Q: What surface does the binder cover on the phenol 2-monooxygenase P0 subunit from Burkholderiales? Here are the sequences.

Target: MISPSATTGDALPDVDVTRKFVSRVERHDDGLVSFEFAIGWPELSVDLLLPEPAFMAFCDRHQVTRLEN

Starting binder: QIFINIKYKKLSKKKRKAAELILKRLMKALKKEKDIVERMILTRKNGRPRLSVLLKKGEKALEIFPELFRKSIREVFASLQ

A: It covers a largely hydrophobic face formed by the target's strands around E36 to I39 and L44 to L50, the loop residues from G9 to V17, W41 and E43, and a helix carrying F58, R61 and H62. The binder meets it with a strand, a loop and two helices. All structures and effects on binding here are computed, not measured.

Q: Taking the starting binder as the current lead, what is the expected effect of K9N?

A: Binding is expected to stay about the same. In the binder's loop, K9 makes a backbone hydrogen bond with target E43, which N9 only grazes. Binder E63 also loses its salt bridge to target R61. Neither link appears essential, and the lead stays.

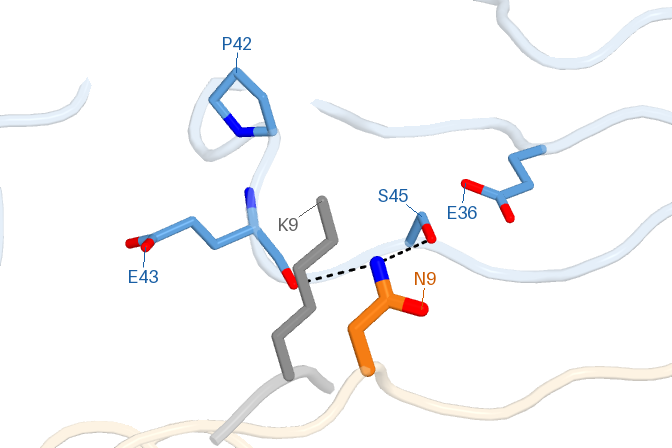
K9N near target E36, E43 and S45, with the old side chain gray, the new one orange and target residues blue. Each close-up shows one of several predicted models, with close polar atoms joined by dashes; the description keeps to bonds found in a majority of the models.

Q: Does L11V/E63S reduce binding?

A: No, predicted binding holds. The shorter V11 keeps the loop's contact with target E43 but no longer reaches W41. In the second helix, S63 gives up the salt bridge to target R61, again at no apparent cost. Neither mutation is kept.

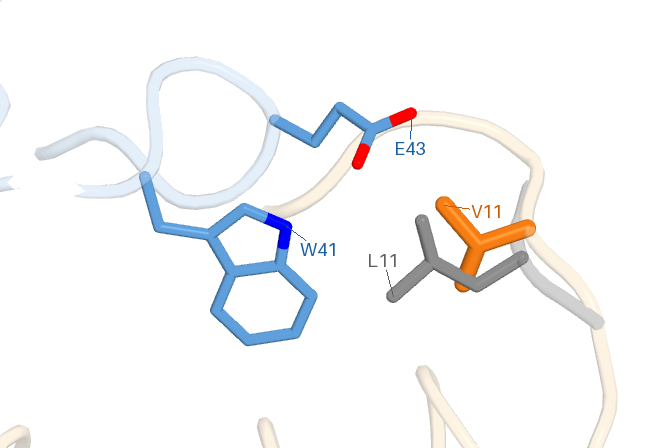
L11V beside target W41 and E43.

Q: Does N5I/K14R improve the fit?

A: Yes, predicted binding improves, and this mutant becomes the current lead. I5 keeps the strand's backbone hydrogen bond to target D47, though it loses the other contact N5 made there. In the first helix, R14 lies against target D10 and L12, as K14 did. Isoleucine generally favors strands, which may help, but the contacts don't explain the gain or single out either mutation.

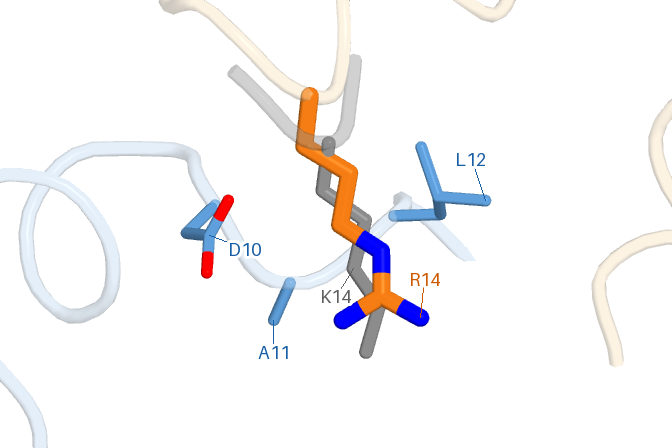
K14R with target D10, A11 and L12.

Q: What should L62M do to binding?

A: Little change is predicted, so the lead stays. In the second helix, methionine rests against target L50 and F58 as leucine does, and keeps a backbone hydrogen bond to H62. Either hydrophobic side chain seems to fit.

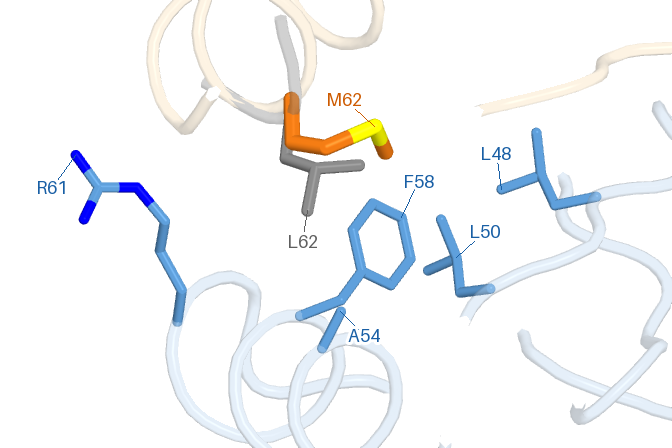
L62M near target L48, L50 and F58.

Q: Does I4H/F69K weaken binding?

A: Yes, predicted binding drops sharply, and the mutant cannot be placed reliably on the target. In the lead, I4 on the strand touches target V46 and L48, while F69 in the second helix covers target F37, I39, L44 and V46. Polar or charged groups probably suit these oily surfaces poorly, though either mutation could be responsible.

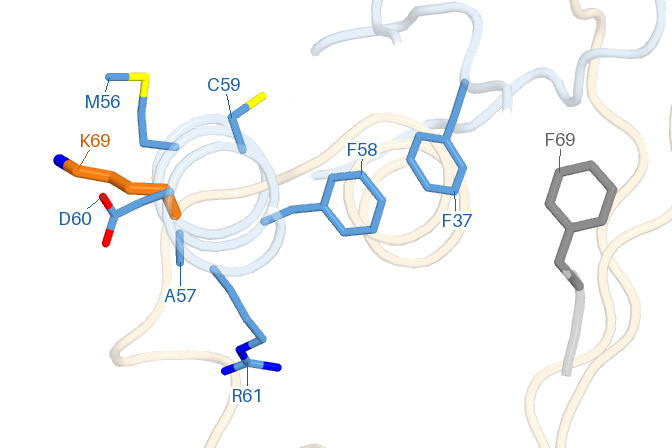
F69K overlaid on the lead's pose, near target F37 and F58.

Q: Does S12G/I73G make the surfaces more complementary?

A: No, modelled binding is far worse, with no dependable bound arrangement. Loop residue S12 only brushes target G9 and D10, whereas I73 sits against target V17 and I39. Glycine at 73 removes that hydrophobic contact and may loosen the second helix, making it the likelier cause, although it is not tested alone.

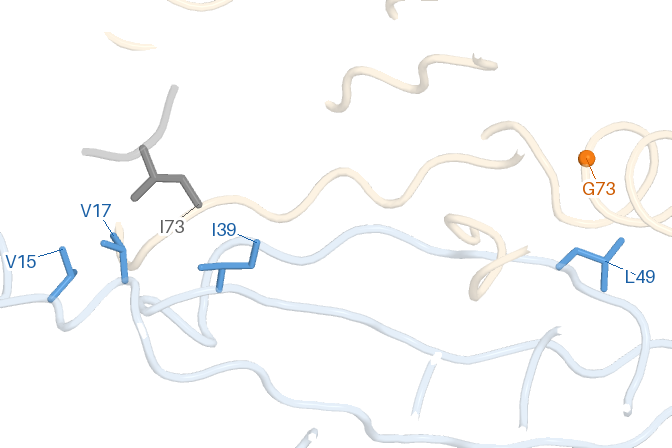
I73G overlaid on the lead's pose, near target V15, V17 and I39.

Q: What is the expected effect of I2W?

A: Essentially none is expected, and it is not kept. Near the start of the strand, I2 touches target L50, and tryptophan extends this to P51 and A54. Other contacts come and go, including a loss between binder F69 and target L44. There is room for bulk here, but no evident reward.

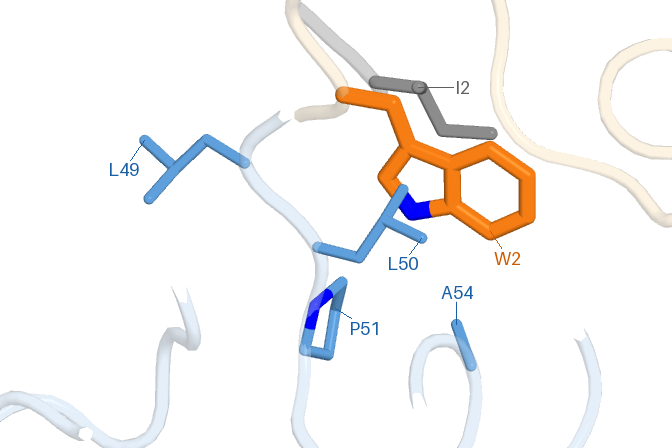
I2W beside target L50, P51 and A54.

Q: Does F77D reduce binding?

A: Yes, the predicted loss is large. Late in the second helix, F77 nestles among target L12, P13, V15 and W41. Aspartate reaches only L12, and binder R14 loses its own contact with that residue. A small, charged side chain presumably cannot fill this hydrophobic pocket.

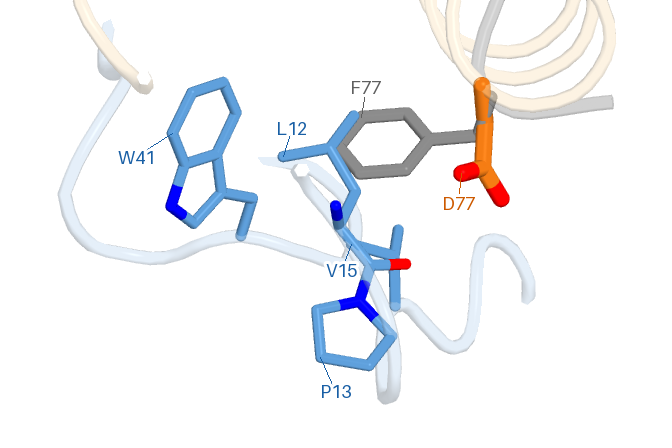
F77D among target L12, P13, V15 and W41.

Q: Does R14V/K15E improve the interface?

A: No, predicted binding is about unchanged, and the lead stands. V14 still meets target D10 and L12. Next to it, E15 forfeits the salt bridge from K15 to target E43, but keeps touching W41 and adds target L12 and P13. Some contacts along the binder's strand also lapse. The new packing may offset these losses.

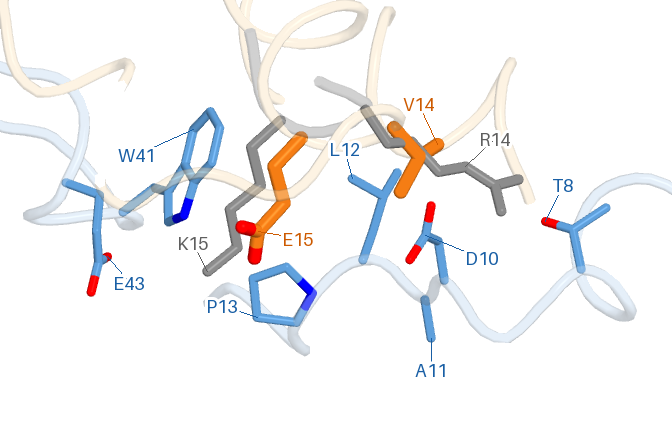
R14V/K15E near target D10, L12, P13, W41 and E43.

Q: What is L68I expected to do?

A: It is expected to enhance binding greatly, and it joins N5I/K14R in the current lead. Neither leucine nor isoleucine at this second-helix position makes steady contact with the target. Elsewhere, binder K7 gains a hydrogen bond to target S45. A subtle change in the binder's own packing is possible, but the contacts hardly explain so large a gain.

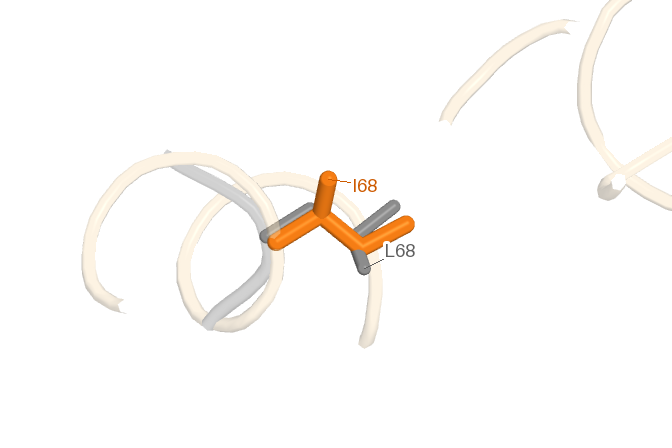
L68I, with no target residue close enough to be drawn.

Q: Does K15R weaken binding?

A: No, modelled binding holds. Arginine preserves lysine's contacts with target P13 and W41 and its salt bridge to E43. It adds a hydrogen bond to the backbone of target A11 without a clear benefit, so K15 stays.

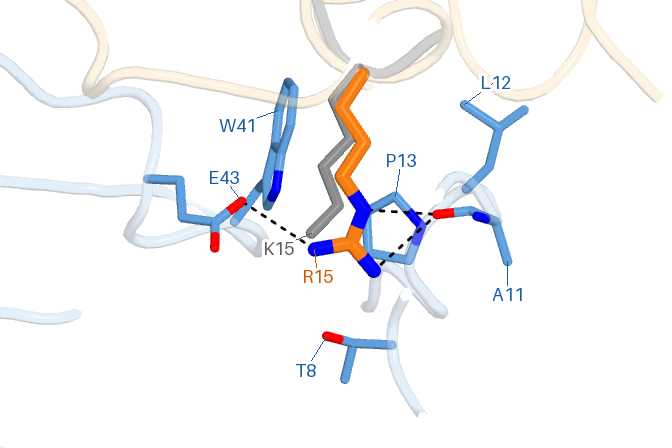
K15R with target A11, P13, W41 and E43.

Q: Does K7R/L11N improve complementarity?

A: No, predicted binding worsens greatly. On the strand, R7 retains the salt bridges to target E36 and D47 and the backbone bond to S45, but loses a second hydrogen bond to S45 and comes close to the positive target R24. In the loop, N11 loses leucine's contacts with target W41 and E43. Charge repulsion and lost packing could both contribute.

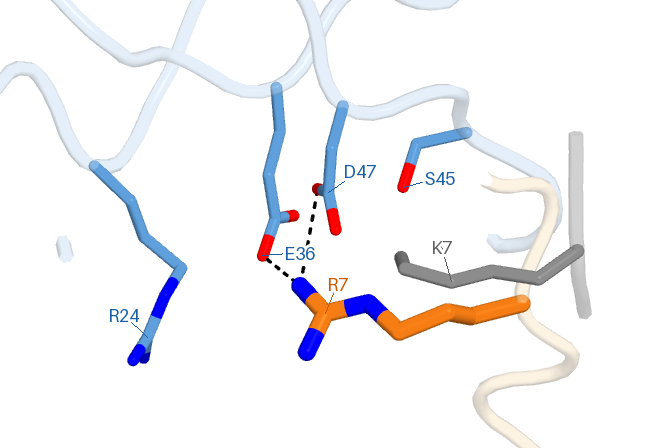
K7R near target R24, E36, S45 and D47.

Q: What effect should I6V/K15R have?

A: Hardly any is predicted, and neither is adopted. The strand's I6 touches target L44 and V46, while the smaller valine keeps only V46. R15 again adds its bond to target A11. Trimming position 6 seems tolerable when it stays hydrophobic.

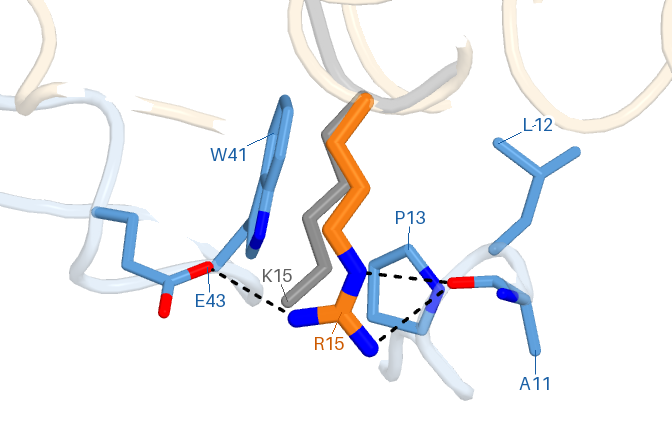
K15R, from the I6V/K15R mutant, with target A11, W41 and E43.

Q: Does R14W reduce binding?

A: Yes, predicted binding falls. R14 lies against target D10 and L12 and makes a backbone hydrogen bond with D10, whereas tryptophan scarcely reaches either. Binder K15 also loses its salt bridge to target E43, and binder F77 its contact with target L12. The bulky ring may unsettle the fit against this loop.

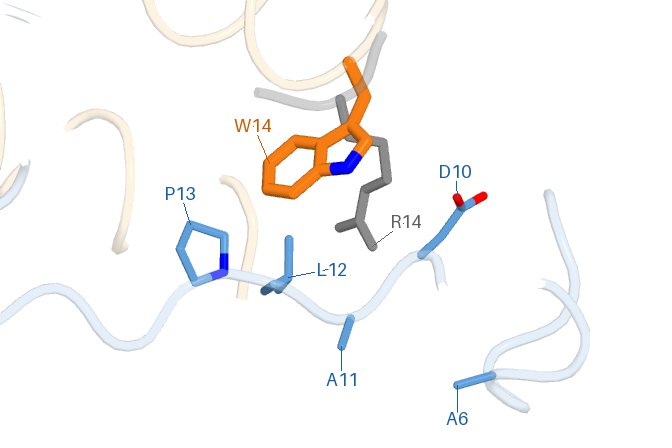
R14W beside target D10, A11 and L12.

Q: Does I4E/A19S give a better fit?

A: No, modelled binding worsens. E4 loses isoleucine's contacts with target V46 and L48, and the binder strand's backbone bonds to target S45 and D47 disappear. Binder R50 now forms salt bridges with target E36 and D47. In the first helix, S19 keeps alanine's contact with target W41 and adds L44. The charge at position 4 is thus the likelier cause, though it is not isolated.

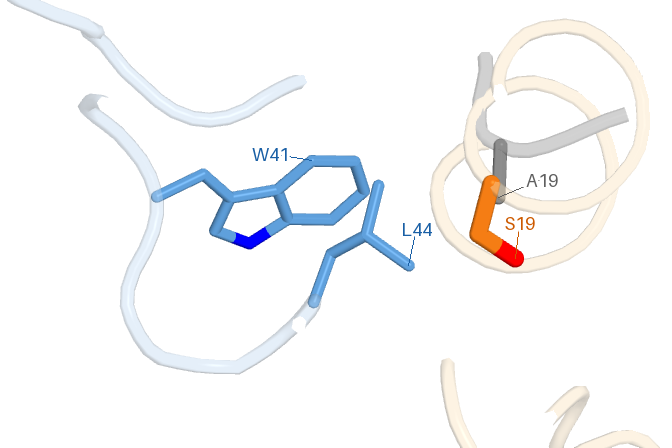
A19S beside target W41 and L44.

Q: What is the expected effect of I4L/R14Q?

A: Binding is expected to stay level, so the lead is unchanged. Leucine covers target V46 and L48 as isoleucine does. Q14 lacks the backbone bond to target D10 but still rests against D10 and L12, suggesting that position 14 needs no positive charge.

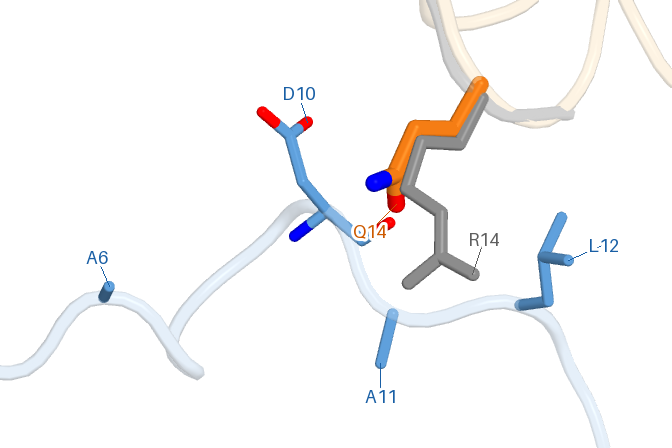
R14Q near target D10, A11 and L12.

Q: Does I6E weaken binding?

A: Yes, predicted binding falls steeply, and the binder shifts. Glutamate loses isoleucine's contacts with target L44 and V46, and binder I4 and I5 lose their hold too. Binder L51 takes over the backbone bond to target D47. Burying a charge here is probably costly enough to displace the strand.

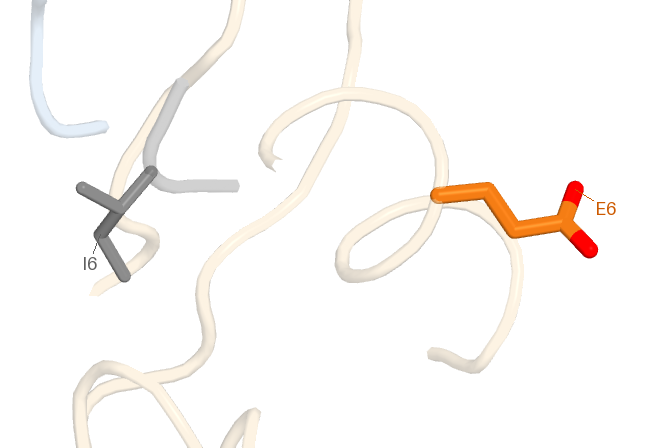
I6E, with the earlier binder overlaid on the new pose and no target residue close enough to be drawn.

Q: Does L62N/I73M improve the interface?

A: No, modelled binding is much worse. Polar N62 only skims target L50, which leucine sits against. M73 keeps target I39 but trades V17 for W41. Binder K7 also loses its salt bridge to target E36. Both ends of the second helix may be less well seated, but the two effects cannot be separated.

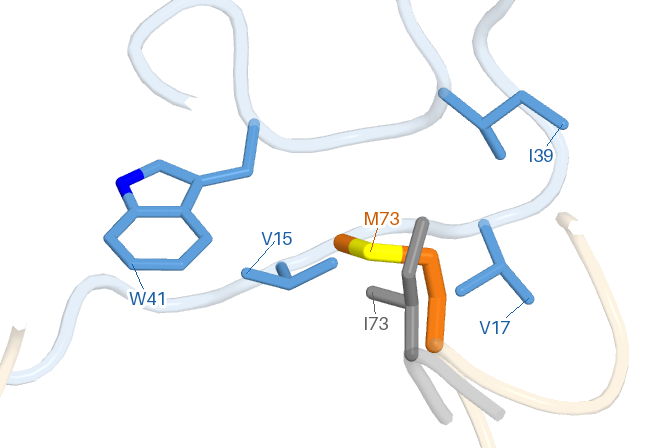
I73M near target V17, I39 and W41.

Q: What should F65D/R70T do?

A: It is expected to diminish binding greatly. In the second helix, D65 loses phenylalanine's contact with target V46, and T70 keeps target V17 but loses I39. Binder P66 and F69 shed contacts as well. Another charge facing a hydrophobic strand is a plausible cause, though R70T may contribute.

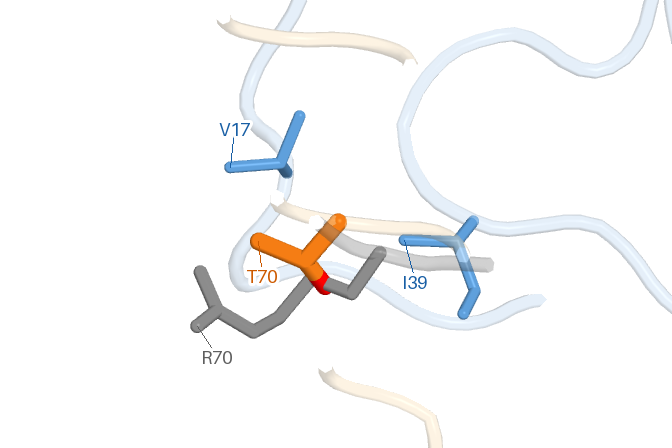
R70T beside target V17 and I39.

Q: Which design is best overall?

A: The one carrying N5I/K14R/L68I. It is predicted to bind far better than the starting binder, with a confidently modelled interface.

Final binder: QIFIIIKYKKLSKRKRKAAELILKRLMKALKKEKDIVERMILTRKNGRPRLSVLLKKGEKALEIFPEIFRKSIREVFASLQ

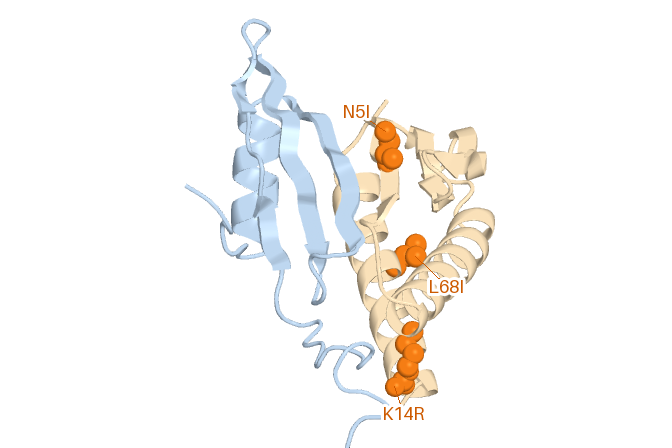
The final complex, with the target pale blue, the binder pale orange and the side chains that differ from the start as orange spheres.

Q: What does this target want from a binder?

A: The predictions favor a strand paired with the backbone of target S45 and D47, with aliphatic side chains at binder positions 4 and 6 covering target L44, V46 and L48. Lysine at 7 reaches target E36 and D47, whereas arginine risks repulsion from target R24.

They also favor a continuous hydrophobic face on the binder's second helix: leucine or methionine at 62, phenylalanines at 65 and 69, isoleucine at 73 and, most clearly, phenylalanine at 77 in the pocket beside target W41. Isoleucine is preferred to leucine at binder position 68, although it makes no steady target contact.

Binder positions 2, 9, 15 and 63 look permissive, and 14 accepts several side chains, though not tryptophan. Above all, the predictions argue against charged or polar groups, or glycine, where the binder covers hydrophobic surface. The evidence is direct for positions 6 and 77, and comes from paired mutations at the others.